Reading a nanobody interface on 6-carboxy-5,6,7,8-tetrahydropterin synthase

A histidine sits on a loop beside a patch of helices in our target, 6-carboxy-5,6,7,8-tetrahydropterin synthase from Eubacteriales. The starting nanobody gathers its third binding loop, CDR3, around this residue.

Target sequence: MYRLTVIKRFAAAHRLVNYQGQCARLHGHTWTVEVSVGGEKLDSCGMLIDFRALKELVGKIVGELDHSYLNDLHPFNELNFNPTAENLARHIFYKLKSLLPPDLTMSEVRVWESPDVCASYREDVIP

Starting nanobody: ELQLVESGGGLVQAGGSLTVSCAASGRTISEFVLGWSRQAPGKERELVAVIHPEDHANYADTVKGRFTISRDNAKNTLYLQMNSLKPEDTAMYYCAADQIFSPGWDYWGQGTQVTVSG

Folding the sequences together gives this model.
């Protein structure tokens, strides 16, 4: 199985509601998103997918987050659902999953709130 | 084009239970963030439950512990199980759907009336 990885960055503000600490105040980050996809079948050029096409797909999703206040976007604008790195990773994962070509599978999404820390999401392996 | 149709509303005694359903057609519900809102006469529409990918759910404080949102992707249907109903839960109940990272709800059903007598 082959795995391809694309990294994109965006700038966005957020805050954590019902939280005691500095993150309860409005603040911004340069977020780093690492997307990994997998597959087994290469095309006639020996590629799972052209990296240009993969970067464009990831870029569309990241572009919806860029220069935004994340708390105004679904699902973070409802019922105090916080825009944490964990929740971003999971929702980016499923949005990408719905857009991927059928030959490719989602492997993992990692979201870096700062250079030092990330949250990652992948689906559980079926028992 | 996604279309949403609610059903299962009715009259129920206080303390009783009721399940309302939202049948979706045109698109699969797995593509969306899904929710239930309600509107009582003379009040603003209130979001009461949202369901996220992998069936993670969030609830308004007014319904926590009493209401359960769920979905069946095979039937393309969203549910709201309402237990321990109160007269204050009397409202028109709407299902709604939107894409992840959209700023607003794009799709709404026509609603189903739930009346809790007391």

All structures and binding outcomes here are computer predictions, with nothing measured. Residues are numbered sequentially along each chain, without an antibody scheme. Every mutation is in the binder, and each trial is built on and compared with the running best.

Q: Trp105 in CDR3 lies against that histidine, target His74, and hydrogen bonds to it and to Glu78. What does Trp105→Ser do?

A: Computed binding goes down sharply, and the nanobody can no longer be placed reliably. Serine can form hydrogen bonds, but it probably lacks the reach and broad surface of the indole ring.

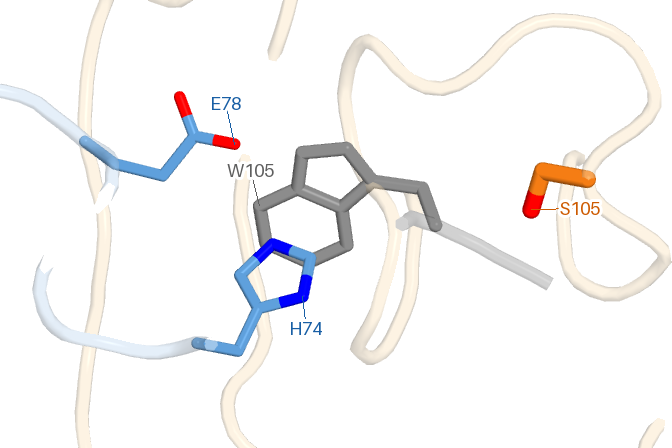
Trp105→Ser laid onto the earlier pose, with the old side chain gray, the new one orange and target His74 and Glu78 blue. Here and below, any dashes link polar atoms that lie close in one sampled model; some don't hold up in repeat predictions, and the text doesn't count them.

Q: Phe101 in CDR3 nestles among target Ile61, Leu65, Phe76, His91, Ile92 and Lys95, its backbone bonded to that of His74. How does Phe101→Asn fare?

A: It is a far poorer predicted binder, with no dependable bound structure. A small polar amide seems ill suited to this largely hydrophobic pocket.

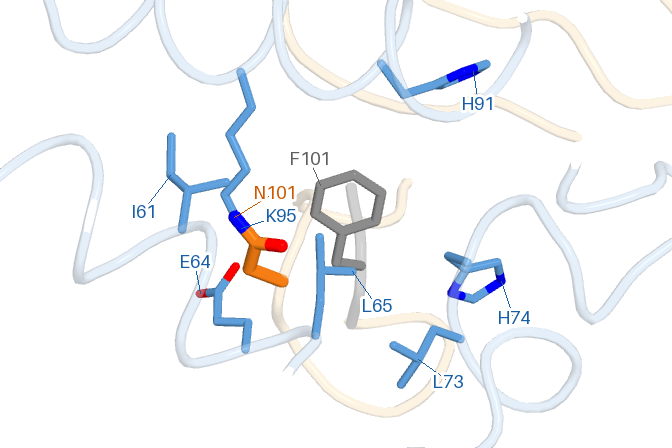
Phe101→Asn laid onto the earlier pose, near target Ile61, Leu65, His74 and His91.

Q: Asn58 in CDR2 rests on target Leu79. What follows from Asn58→Gly?

A: The prediction is about level, so the start remains the running best. Glycine only grazes Leu79 and nearby contacts shift, suggesting that the asparagine contributes little.

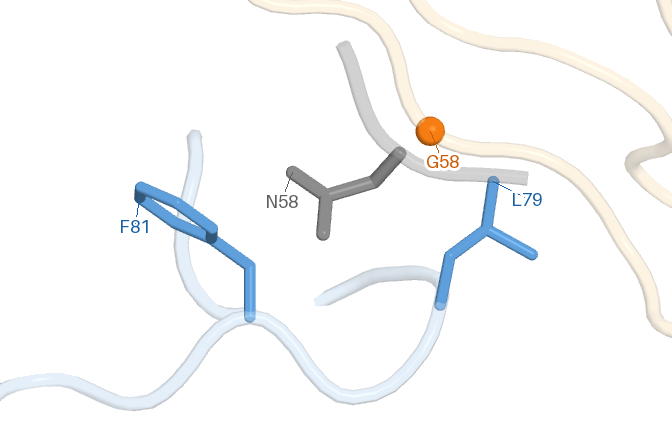
Asn58→Gly beside target Leu79 and Phe81.

Q: Glu54 in CDR2 touches and hydrogen bonds to target Tyr94, close to target Glu123. What about Glu54→Pro?

A: This variant is predicted to bind more tightly and becomes the running best. Proline leans on target Arg90 and Tyr94. Removing the repulsion between the glutamates may outweigh the lost hydrogen bond, and the ring may steady the loop.

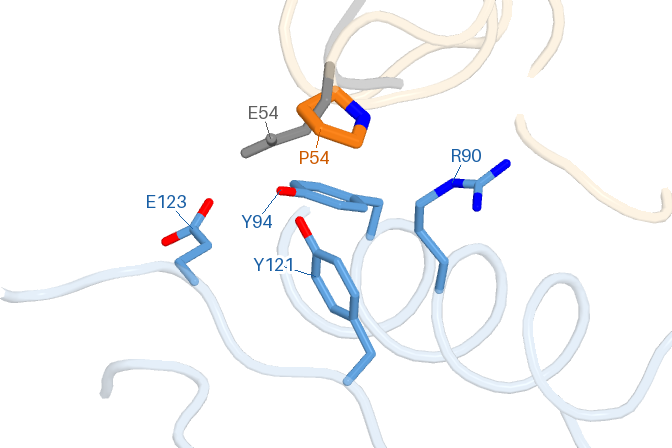
Glu54→Pro with target Arg90, Tyr94, Tyr121 and Glu123.

Q: His52 in CDR2 contacts target Pro75, Phe81 and His91, hydrogen bonding to the last. Ile100 in CDR3 touches target His91 and Lys95. What happens with His52→Leu and Ile100→Phe together?

A: The pair comes out behind in the prediction. Leucine keeps the same neighbors without the hydrogen bond, while phenylalanine adds target Tyr94. The missing bond is a plausible cause, but neither mutation is tested alone.

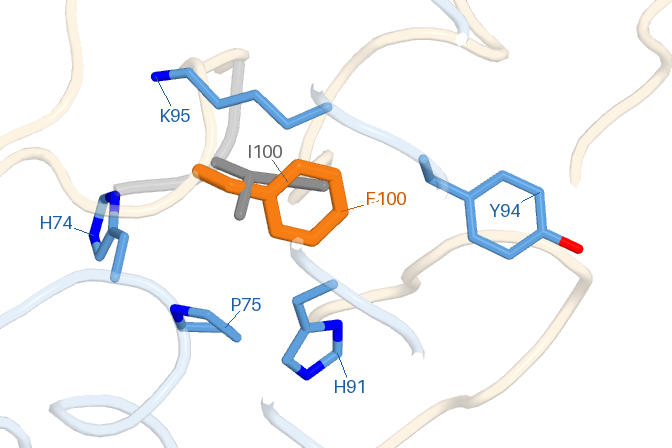
Ile100→Phe near target His91, Tyr94 and Lys95.

Q: Asp98 in CDR3 touches and hydrogen bonds to target His74. What comes of Asp98→Asn, which removes the charge?

A: Computed binding hardly moves, and aspartate stays. The amide preserves the same interactions with His74, so the charge appears dispensable in this design.

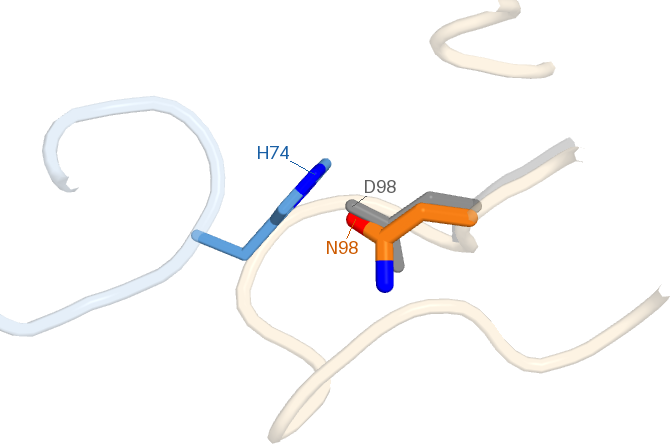
Asp98→Asn beside target His74.

Q: Binder Phe101, still in its pocket, now also touches target Pro75. Where does Phe101→Ser leave us?

A: With a design predicted to bind more weakly. Serine merely brushes target Lys95, and the vacated pocket is the likely cost.

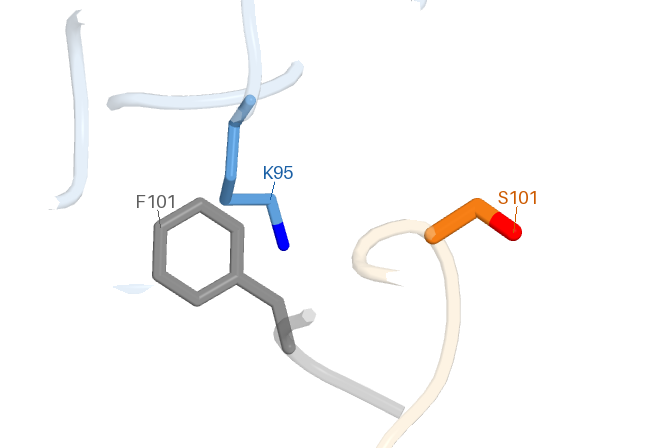
Phe101→Ser near target Lys95, with the old binder laid onto the new pose.

Q: Gln99 in CDR3 makes only glancing contact with target Lys95, while Phe101 occupies the pocket. How do Gln99→Glu and Phe101→Gly perform together?

A: They fall far behind in the prediction, and no trustworthy pose emerges. Losing the phenyl ring could be enough to explain this, though the glutamate's share is unknown.

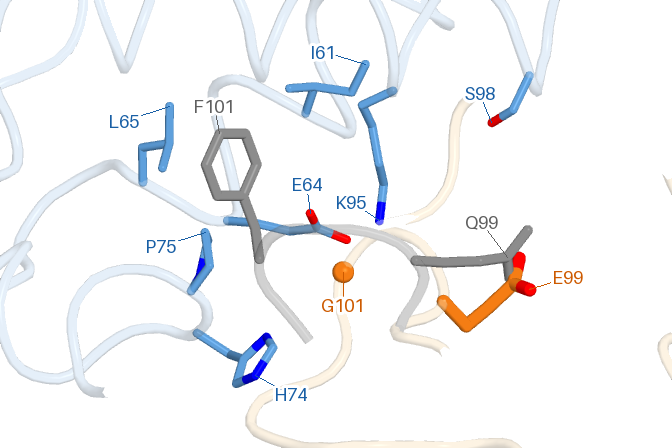
Gln99→Glu and Phe101→Gly laid onto the earlier pose, near target Ile61, Leu65, Lys95 and Ser98.

Q: Take Asp98, bonded to target His74, and the pocket residue Phe101 again. What do Asp98→Leu and Phe101→Tyr bring?

A: The combination is expected to hurt greatly, and its placement is uncertain. Leucine's side chain cannot hydrogen bond, and tyrosine's hydroxyl may be awkward to bury. Either or both could be responsible.

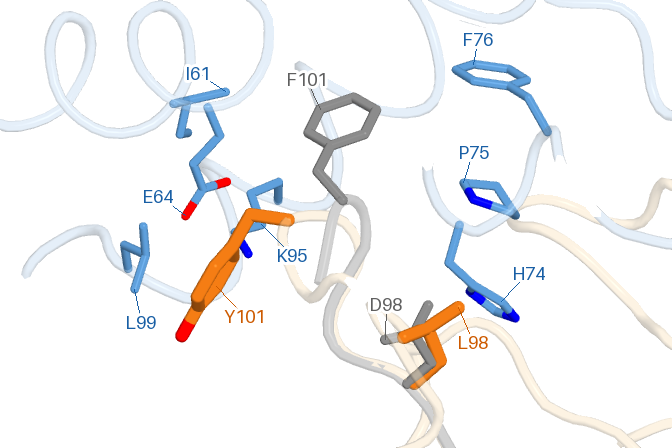
Asp98→Leu and Phe101→Tyr laid onto the earlier pose, near target Ile61, His74, Phe76 and Lys95.

Q: Glu31 in CDR1 touches target Ser98. Ile100 lies against target His91 and Lys95, its backbone bonded to the lysine. What about Glu31→Leu with Ile100→Trp?

A: Computed binding goes up greatly, and both mutations join the running best. Leucine meets target Tyr94, Lys97 and Ser98, while tryptophan reaches a different patch, target Lys60, Ile61, Glu64 and Leu99. Binder Asp98 gains a salt bridge to target Lys95, and binder Arg27 bonds to the backbone of target Ser98. Broader nonpolar coverage of the helices probably helps, but the credit cannot be divided.

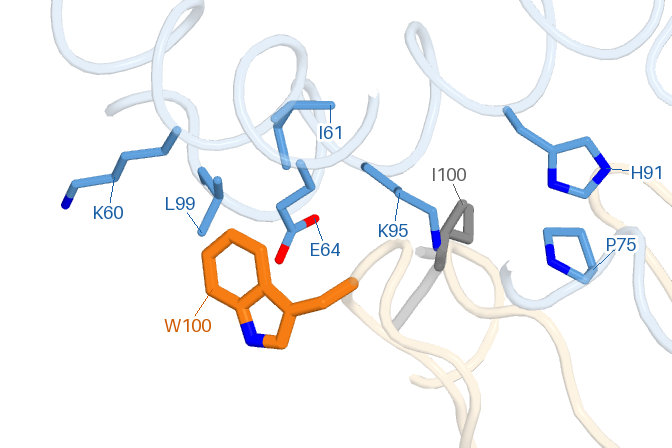
Ile100→Trp with target Lys60, Ile61, Glu64 and Leu99.

Q: Val33 in CDR1 sits against target His74 and Pro75. How does Val33→His compare?

A: It makes a much poorer predicted binder. Histidine touches the same residues, but the Arg27 bond, the Asp98 salt bridge and Trp100's contact with target Ile61 disappear. The larger, polar ring may nudge the nanobody out of position.

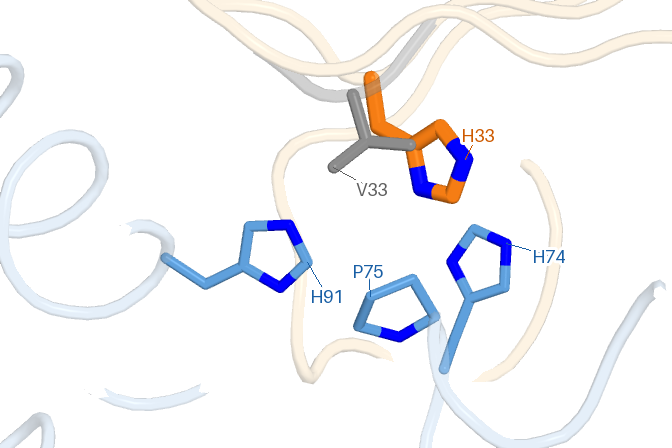
Val33→His with target His74, Pro75 and His91.

Q: His56 in CDR2 only just reaches target Arg90. What does His56→Gln do?

A: It comes out ahead in the prediction and is carried forward. Glutamine hydrogen bonds to Arg90, although binder Pro54 loses touch with that residue. A flexible amide is probably better placed to accept a bond from the arginine.

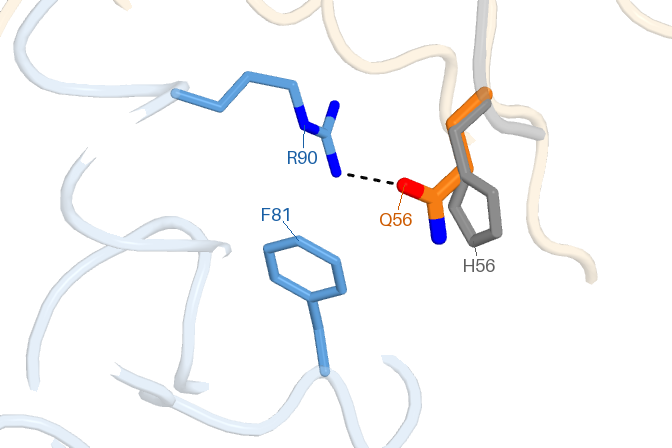
His56→Gln beside target Phe81 and Arg90.

Q: In CDR2, His52 retains its hydrogen bond to target His91, and Tyr59 skims target Leu79. What results from His52→Thr with Tyr59→Phe?

A: The variant is predicted to bind far more weakly. Threonine leaves target His91 and bonds to Arg90, while Phe59 remains peripheral. The Asp98 salt bridge and some Trp100 packing vanish. Position 52 is the likelier cause, though it is not isolated.

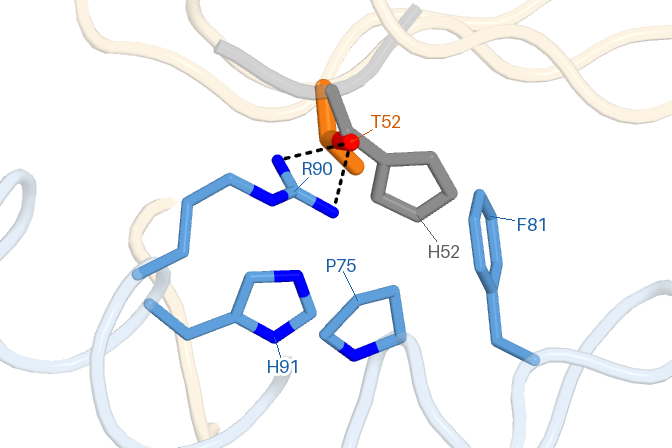
His52→Thr with target Pro75, Phe81, Arg90 and His91.

Q: Binder Phe101 now adds target Glu64 to its pocket contacts and bonds to it through its own backbone. How does Phe101→Trp fare?

A: Computed binding goes down. Tryptophan keeps the pocket neighbors, adds target Leu73 and bonds to the backbone of Ile61, while binder Trp100 loses target Glu64. These contacts do not readily explain the decline, though crowding is possible.

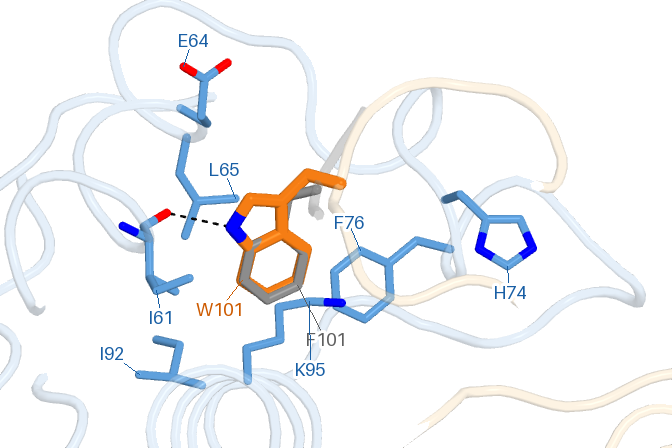
Phe101→Trp among target Ile61, Glu64, Leu65, Phe76 and Ile92.

Q: With Phe101 in that same pocket, what does Phe101→Gly do on its own?

A: It lands far behind in the prediction. Glycine scarcely reaches target Glu64, binder Val33 leaves the target loop, and binder His52 loses its hydrogen bond. The phenyl ring seems both to fill the pocket and to position the other binding loops.

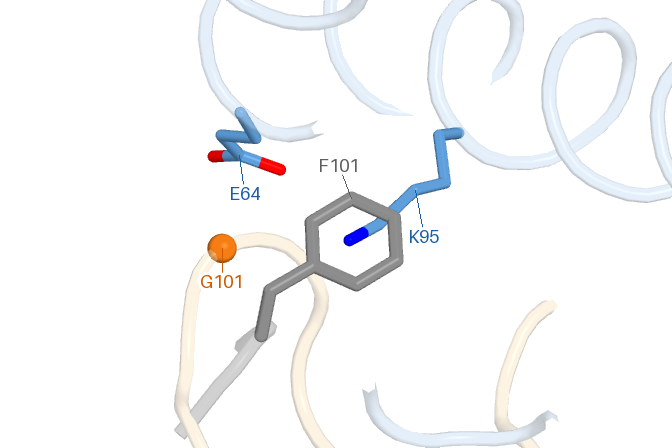
Phe101→Gly near target Glu64 and Lys95, with the old binder laid onto the new pose.

Q: Pro54 rests on target Tyr94, and Gly104 in CDR3 lightly touches target His74. What about Pro54→Asp with Gly104→Val?

A: Together they are expected to hurt badly. Aspartate forms a salt bridge with target Arg90, but valine finds no lasting contact, binder Pro53 loses its backbone bond to Arg90, and the Asp98 salt bridge breaks. Replacing either proline or glycine may reshape a loop.

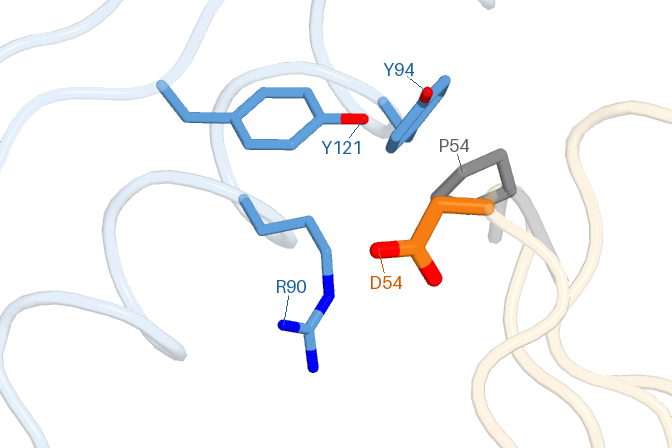
Pro54→Asp with target Arg90, Tyr94 and Tyr121.

The overall best carries Glu31→Leu, Glu54→Pro, His56→Gln and Ile100→Trp. It is predicted to bind far more tightly than the start, with a confidently modelled interface.

Final nanobody: ELQLVESGGGLVQAGGSLTVSCAASGRTISLFVLGWSRQAPGKERELVAVIHPPDQANYADTVKGRFTISRDNAKNTLYLQMNSLKPEDTAMYYCAADQWFSPGWDYWGQGTQVTVSG

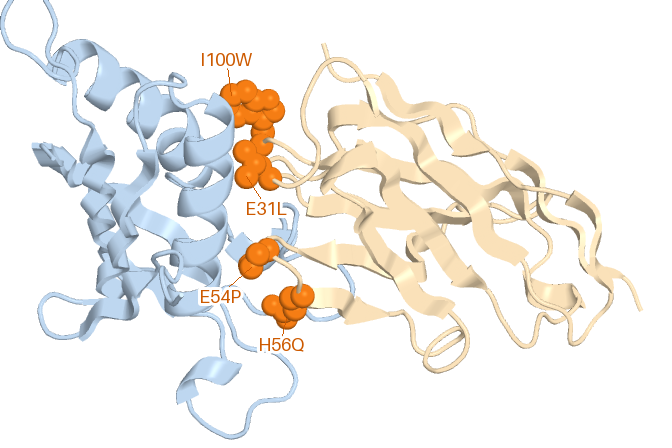
The final complex, with the target pale blue, the binder pale orange and side chains that differ from the start as orange spheres.

The predictions favor a binder anchored by aromatic residues in CDR3: phenylalanine at 101 in the hydrophobic pocket, and tryptophan at 105 against target His74. They also favor leucine at 31 paired with tryptophan at 100 to cover the helices, proline at 54 on target Tyr94, and glutamine at 56 bonding to target Arg90. Position 33 does better with compact valine than with histidine.

Histidine at 52 and glycine at 104 look worth keeping, though that evidence comes from paired mutations. Position 58 tolerates glycine, and 98 tolerates asparagine, at least before its salt bridge forms. The predictions argue against shrinking or enlarging Phe101, trimming Trp105, or judging a mutation by its new contacts without checking what the rest of the interface loses.